The target is a DUF4367 domain-containing protein from Bacillales.

Target sequence: MFDKFRRLFKKSEQNKLDDKYILIPKSVINEELKRKIIELEKLGEECSKVLQRKYGNAFEIQGKHHLRIWICRDIDGDEIKDLTFEKCLEKEYRSQIAIDYDGPKFDDDFYAHTIQLWYYFSGYFEGSGTLYDLSKSDLEIDIEEALKTLLE

Starting binder: RTVTVDISEVPPSALIYVSIRRSGKRAEVLVAAFDGDEVRMVTIVVEVKEDEPVEVILPYKEQ

This is the structural model for those sequences.
Amino acid sequence: MFDKFRRLFKKSEQNKLDDKYILIPKSVINEELKRKIIELEKLGEECSKVLQRKYGNAFEIQGKHHLRIWICRDIDGDEIKDLTFEKCLEKEYRSQIAIDYDGPKFDDDFYAHTIQLWYYFSGYFEGSGTLYDLSKSDLEIDIEEALKTLLE
Amino acid sequence: RTVTVDISEVPPSALIYVSIRRSGKRAEVLVAAFDGDEVRMVTIVVEVKEDEPVEVILPYKEQ
Repeated sequence: MFDKFRRLFKKSEQNKLDDKYILIPKSVINEELKRKIIELEKLGEECSKVLQRKYGNAFEIQGKHHLRIWICRDIDGDEIKDLTFEKCLEKEYRSQIAIDYDGPKFDDDFYAHTIQLWYYFSGYFEGSGTLYDLSKSDLEIDIEEALKTLLE
Repeated sequence: RTVTVDISEVPPSALIYVSIRRSGKRAEVLVAAFDGDEVRMVTIVVEVKEDEPVEVILPYKEQ
């Protein structure tokens, strides 16, 4: 009972905004930006493969089976099969690093953790986007810290 | 399902954007705060039951 209460309160306190992103205005949406998005997503894929191999056994020891780290993509929440960065300038396109495994999760999260990479808005903010800022943060470090937290 | 995102460190003049997306047993909540050219954000993905409402709470405490 106390562990469940502590987990609920801890989860609520842990959902905080972070400043690892930059706002990309409409005037910058072009082929140069597309190349930067593609480079970010490829870096994320490379980091995901390396860290999945590095941490797989540590997760298995804790009963957290089949550690998976991958680029999850959707358009307006629809995870279309075979969706790639080629559509990264389509409105409501979103790419994220997803971390998941089989076994009990602390908070009934669908994925164990996610790190957003690129989101291209429609609606009120149409024509702008948010991009993970490699000049402020190290993506491999962020993924690794998330993995270490999941092991605690 | 209730998702809470603490926005206490965001200036009161910032524009708050909330997106809730559902697919199957998955609900994805995005909260972004825009302060001029600066953005802070978080994405939370939670498991939801069929027809379960998703509520987002944004507590704010004056600093």

All the structures and binding effects here, however plausible, are computed predictions rather than measurements.

Q: Can a binder with S19D, R40K and M41Q out-bind the starting design?

A: Yes, it is predicted to, and it becomes the reference that later swaps build on. In the binder's fourth strand, Q41 keeps methionine's backbone hydrogen bond to target D18 and its contact with Y21, but hydrogen-bonds to target Q116 and T130 where methionine only packed. That polar match may explain the gain, though no swap is tested alone. Binder K40 keeps arginine's contacts, while the binder's new D19 sits near a like charge, target E92.

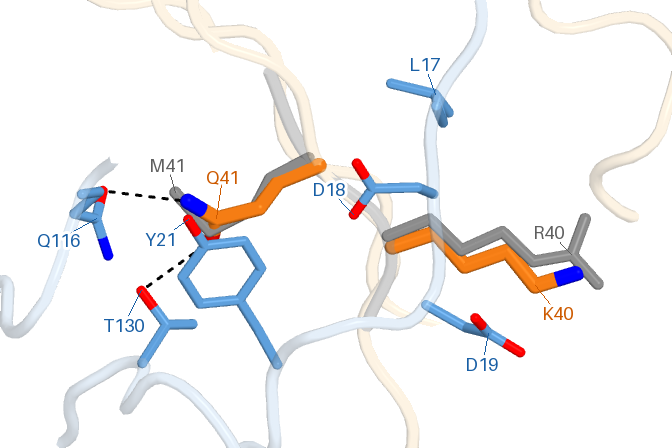
M41Q and R40K near target D18, Y21, Q116 and T130, with old side chains gray, new ones orange and target residues blue. The close-ups each come from a single predicted structure, whose polar contacts are dashed; some don't hold up in repeat predictions, and the text doesn't count them.

Q: Relative to the reference, is the design with D19A, R26G and E47A tighter or looser?

A: Much looser, by prediction, with no reliable bound structure. Binder R26 and E47, on the third and fourth strands, both rested against target F110. Trimming them may cost more than is gained by removing the binder's charge near target E92.

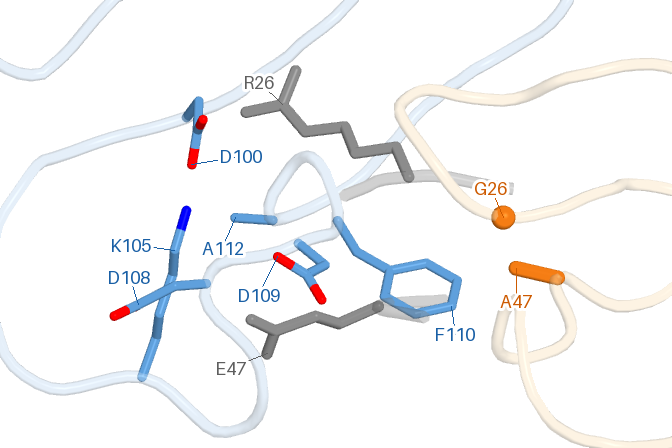
R26G and E47A beside target D108, D109 and F110.

Q: Does binding rise after I7M, R26S and P59Y?

A: No, predicted binding falls sharply, and the binder's placement is uncertain. Its loop residues I7 and P59 had little or no contact with the target. Suspicion therefore falls on binder position 26, where serine is probably too short to reach target F110.

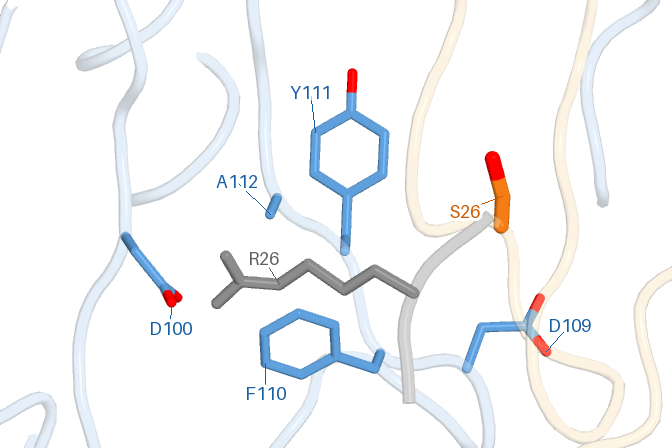
R26S overlaid on the reference pose, near target D100, F110 and Y111.

Q: Can the design with K40R, Q41K and V42L out-bind the reference?

A: No, it is predicted to fall far short, and no convincing complex emerges. These fourth-strand positions lie along target K16 to D19. Lysine cannot accept hydrogen bonds as glutamine's amide can, so it may suit target Q116 and T130 poorly.

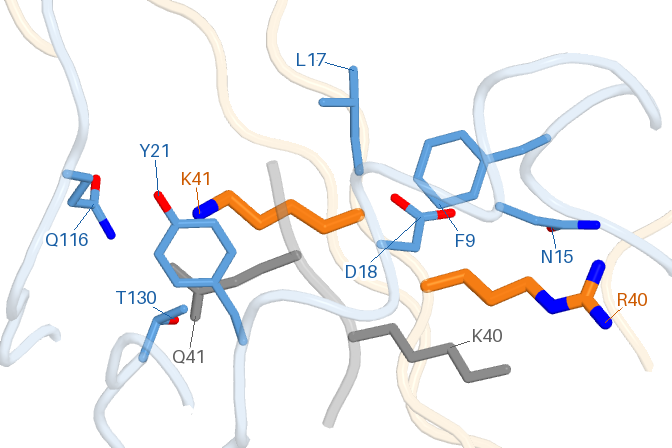
Q41K and K40R among target L17, D18, Y21, Q116 and T130.

Q: Do V5Q, L15Y and E47Y make a tighter or a looser binder?

A: A far looser one is predicted, with no dependable pose. In the reference, binder V5 lies against target N15 and L17, binder L15 against target Y124 and F125, and binder E47 against target F110. Added polarity or bulk could disturb any of these contacts.

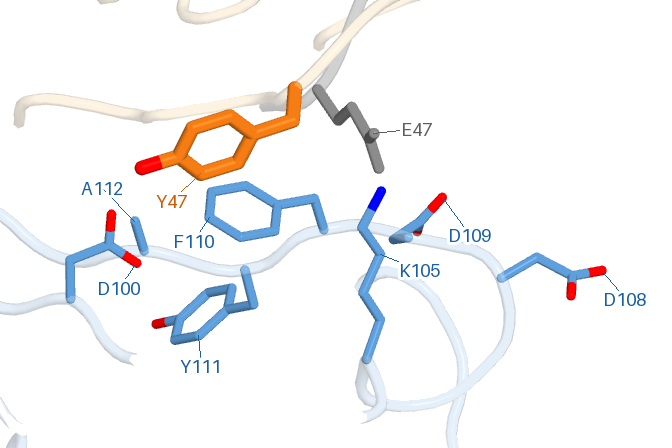
E47Y overlaid on the reference pose, near target D108, F110 and Y111.

Q: Does binding rise with E9N, V42K and E47G?

A: Yes, computed binding rises, and all three swaps enter the reference. Binder N9 hydrogen-bonds from its loop to the backbone of target L17, whereas glutamate only grazed target K16. Binder K42 keeps valine's packing on target K16 and L17, adding a salt bridge to D18 and a hydrogen bond to the Q14 backbone. Lysine's greasy stem and charged tip seem well suited here. Binder G47 trades packing on target F110 for a backbone hydrogen bond with target D108. Any of the three may contribute.

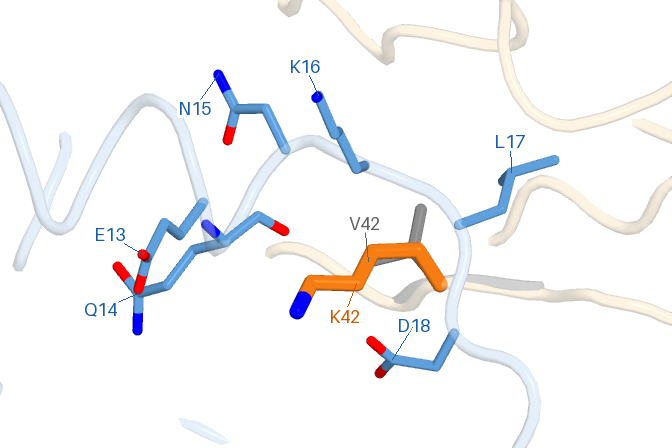
V42K alongside target Q14, K16, L17 and D18.

Q: Can N9M, K25Y and K40R together beat the new reference?

A: No, predicted binding is much weaker. Binder M9 loses asparagine's hydrogen bond to target L17, while the other swaps change little in the way of direct contact. Elsewhere, binder K42 loses its salt bridge to target D18, and binder R26 switches from target D100 to E79. A poorer hold on the target's L17 loop is a plausible cause.

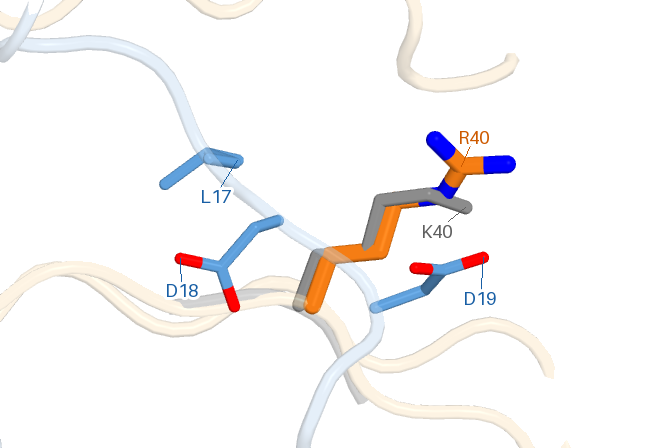
K40R next to target L17, D18 and D19.

Q: Is the design with F34Y, Q41E and V45T tighter or looser than the reference?

A: Far looser in the prediction, which leaves its position unresolved. Binder F34 sat against target L23, F121 and F125, and binder V45 against target A112, H113 and T114. Both gain hydroxyls, while Q41E puts an acid near target D18. Burying these polar groups may be costly.

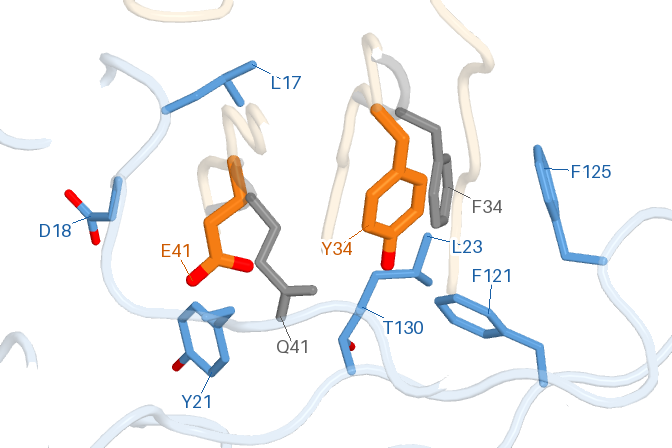
F34Y and Q41E overlaid on the reference pose, near target D18, L23, F121 and F125.

Q: Does binding improve after L15Y, E28D and V39N?

A: No, it is expected to drop steeply, and no trustworthy structure results. Binder V39 nestled among target Y21, I22, L23 and T130, a largely hydrophobic patch that probably disfavors asparagine. Shortening binder E28 may also strain its links to target R94 and Q96, and L15Y adds bulk beside target F125.

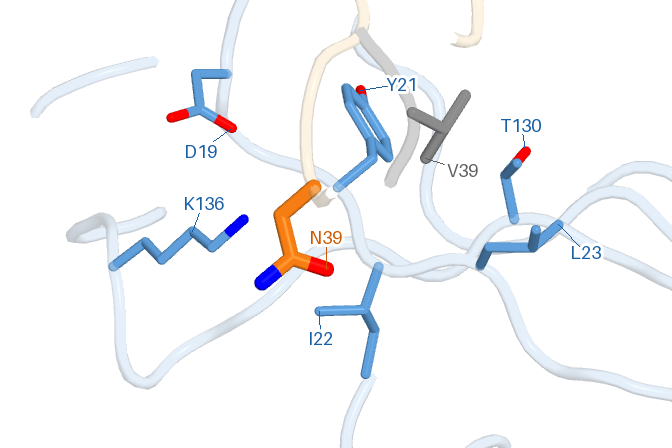
V39N overlaid on the reference pose, near target Y21, I22, L23 and T130.

Q: Can the design with T2E, Y17H and D37R out-bind the reference?

A: No, its predicted binding falls short. Binder H17, in the second strand, keeps the hydrogen bond to target Y119 but loses tyrosine's packing against target Y119, F121 and F125. The other swapped positions make little or no contact, so reduced aromatic cover is a likely cause, although binder K42 also loses its salt bridge.

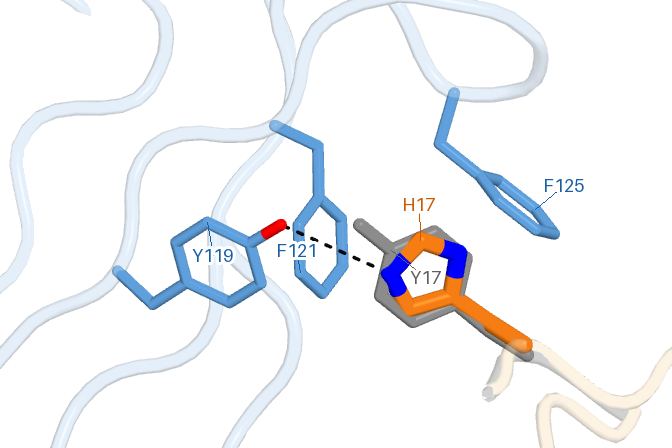
Y17H facing target Y119, F121 and F125.

Q: Do R22W, V39M and G47Y tighten or loosen binding?

A: They are predicted to loosen it greatly, leaving no clear docking arrangement. Methionine may be too long for the spot binder V39 fills beside target Y21 and L23. Tyrosine could disturb the backbone bond from binder G47 to target D108. Binder R22 only brushed the target.

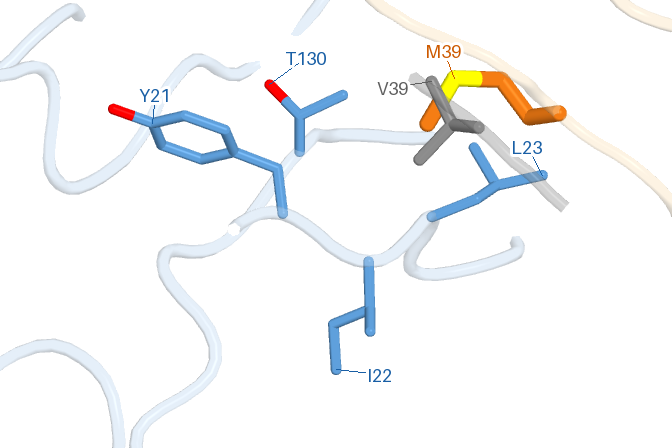
V39M against target Y21, I22, L23 and T130.

Q: Does binding rise after E28D, L30Q and V45F?

A: No, modelled binding falls a long way, and the new contacts cannot be read reliably. Aspartate may lack the reach for binder E28's salt bridge to target R94 and hydrogen bond to Q96. Meanwhile, L30Q makes a contact with target Y119 polar, and V45F may crowd target A112 to T114.

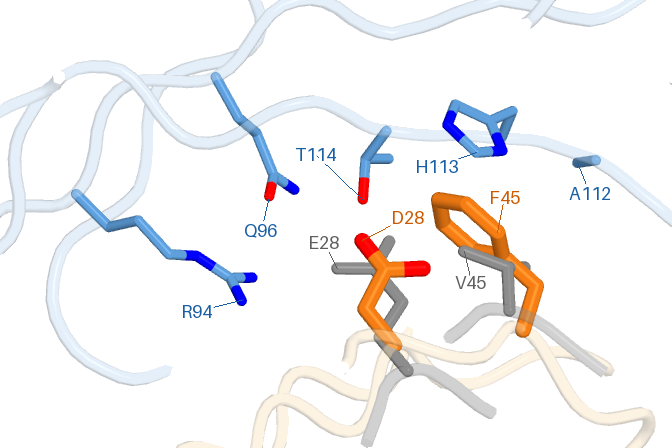
V45F and E28D overlaid on the reference pose, near target R94, Q96 and A112 to T114.

Q: Can N9K, V10Y and R22K give a binder that outdoes the reference?

A: No, its computed affinity is far lower. Binder Y10 gains packing on target L17, but binder K9 loses the hydrogen bond to that residue. Nearby, binder D6 loses its backbone bond to target N15, and binder I7 comes off target L17, suggesting that the whole loop sits less well. R22K removes only a glancing contact.

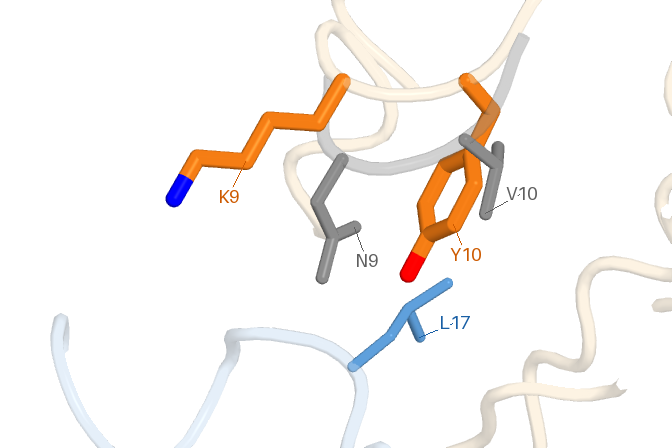
N9K and V10Y around target L17.

Q: With Y17F, K42Q and V46M, is the binder tighter or looser?

A: Much looser, by prediction, and without a credible pose. Glutamine cannot reproduce binder K42's salt bridge to target D18, which may matter. Y17F also removes the hydroxyl that bonded to target Y119, and V46M enlarges a residue at the fringe of the interface, so the blame cannot be assigned.

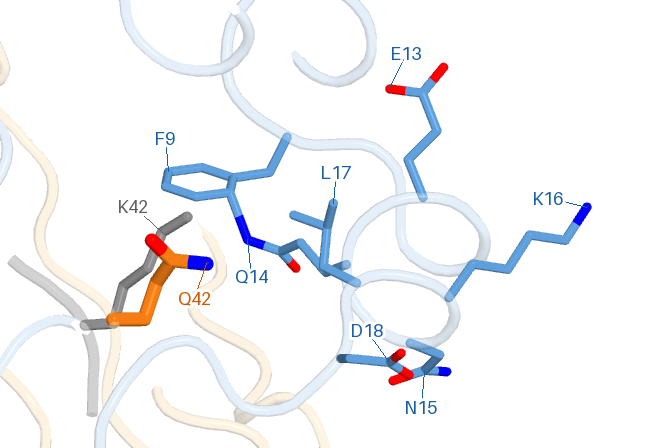
K42Q alongside target Q14, K16, L17 and D18.

Q: Does binding increase with R26M, I44V and V46A?

A: No, a large fall is predicted, and the complex is poorly defined. Binder R26 paired with target D100 and leaned on Y111, and methionine has no charge to offer the acid. The other swaps shrink fourth-strand side chains, possibly weakening binder I44's contact with target N15 or the binder's own core.

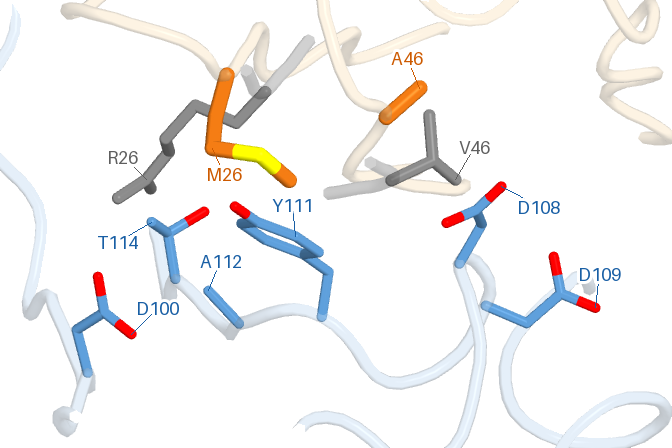
R26M and V46A overlaid on the reference pose, near target D100, D108 and Y111.

Q: Can the design with F34V, K40R and Q41L out-bind the reference?

A: No, it is expected to trail badly, with no settled binding mode. Valine probably cannot span target L23, F121 and F125 as binder F34 does. Leucine at binder position 41 lacks glutamine's hydrogen bonds to target Q116 and T130, and is less flexible than the original methionine.

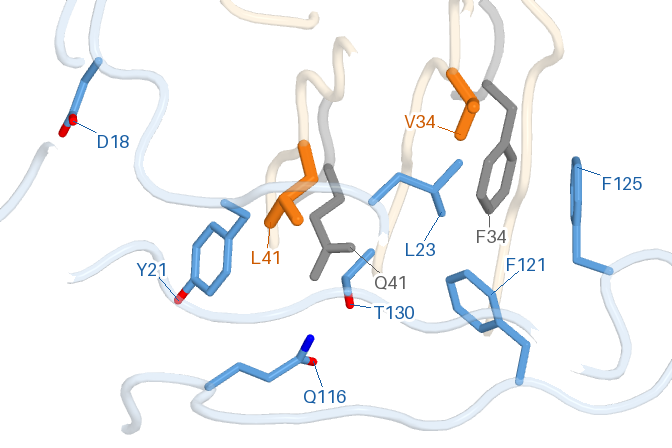
Q41L and F34V among target L23, Q116, F121, F125 and T130.

Q: Do I7M, Y17N and V45Y leave the binder tighter or looser?

A: Far looser, according to the prediction. Binder N17 loses tyrosine's contacts with target Y119, F121 and F125, and binder Y45 keeps only target T114 among valine's partners. Binder M7 still touches target L17. New backbone bonds to target Y21 and L23 apparently do not offset the lost packing and the broken links to target D100 and Q96.

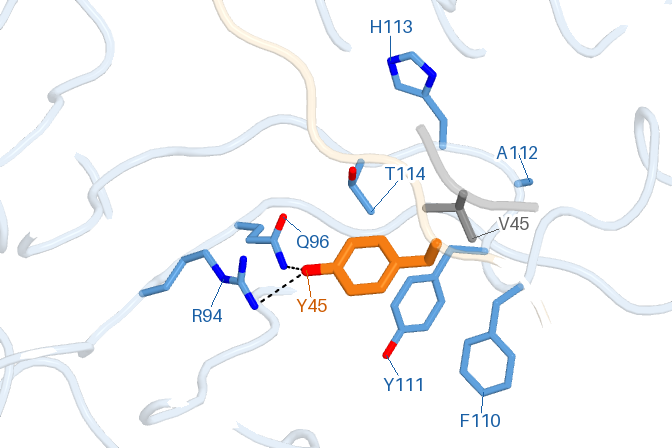
V45Y near target A112, H113 and T114.

Q: Does binding rise after E28Q, A33V and V46A?

A: No, predicted binding drops heavily, and the binder cannot be placed with confidence. Glutamine keeps the length of binder E28 but not the charge that pairs with target R94, a plausible cost. Binder A33 and V46 scarcely met the target, so their contacts explain little.

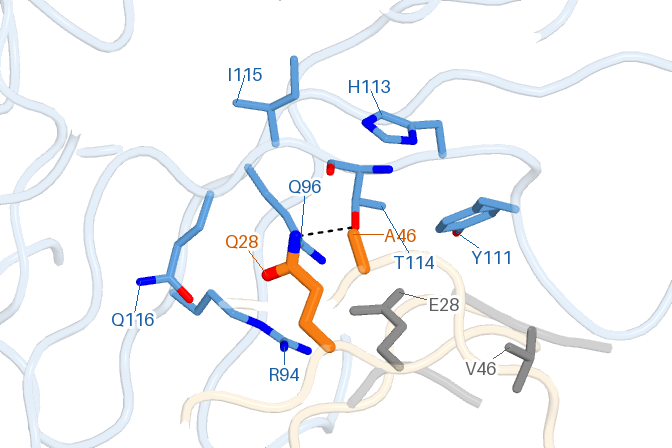
E28Q and V46A near target R94, Q96 and Y111.

Q: Can the design with I7L, A32F and Y60P out-bind the reference?

A: Yes, it is predicted to, and the swaps are kept. In the third strand, binder A32 made no lasting contact, whereas F32 reaches target Y119 and F121. Binder Y17 gives up those partners, including its hydrogen bond, but stays on target F125. Binder L7 meets target L17 as isoleucine did, and binder position 60 remains off the interface. The new aromatic packing is the likeliest explanation, though it is not isolated.

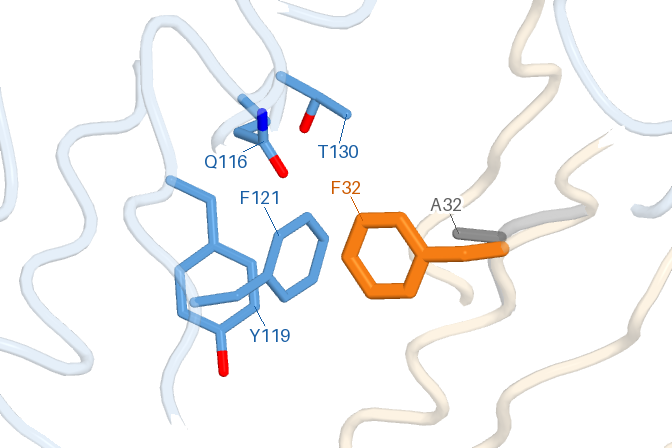
A32F facing target Q116, Y119, F121 and T130.

This design is the best overall and is predicted to bind far better than the start. It carries I7L, E9N, S19D, A32F, R40K, M41Q, V42K, E47G and Y60P.

Final binder: RTVTVDLSNVPPSALIYVDIRRSGKRAEVLVFAFDGDEVKQKTIVVGVKEDEPVEVILPPKEQ

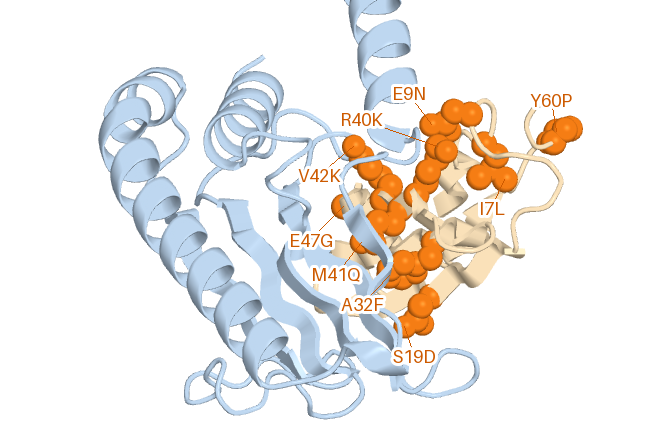
The final complex, with the target pale blue, the binder pale orange and side chains that differ from the start as orange spheres.

What does this target want from a binder? Because the swaps come in groups, the preferences at single positions are inferences. Along target Q14 to D19, the predictions favor hydrophobic packing surrounded by polar bonds. Binder L7, V10 and V31 cover target L17, binder D6 and N9 bond to the target's backbone, and binder K42 reaches target D18 with a positive charge. Next door, they favor a neutral amide at binder position 41 for target Q116 and T130.

Over target Y119, F121 and F125, they favor aromatic rings at binder positions 17, 32 and 34, with leucine at 15. Compact valines suit binder positions 39 and 45, and glycine at 47 allows a backbone bond to target D108. Charges should be complementary: binder E28 pairs with target R94, and binder R21, which is never swapped, with target D74 and E92.

The predictions disfavor designs that replace binder N9 or R26, shorten or neutralize E28, shrink the rings at 17 or 34, put a charge or leucine at 41, or make 39 and 45 bulkier or more polar.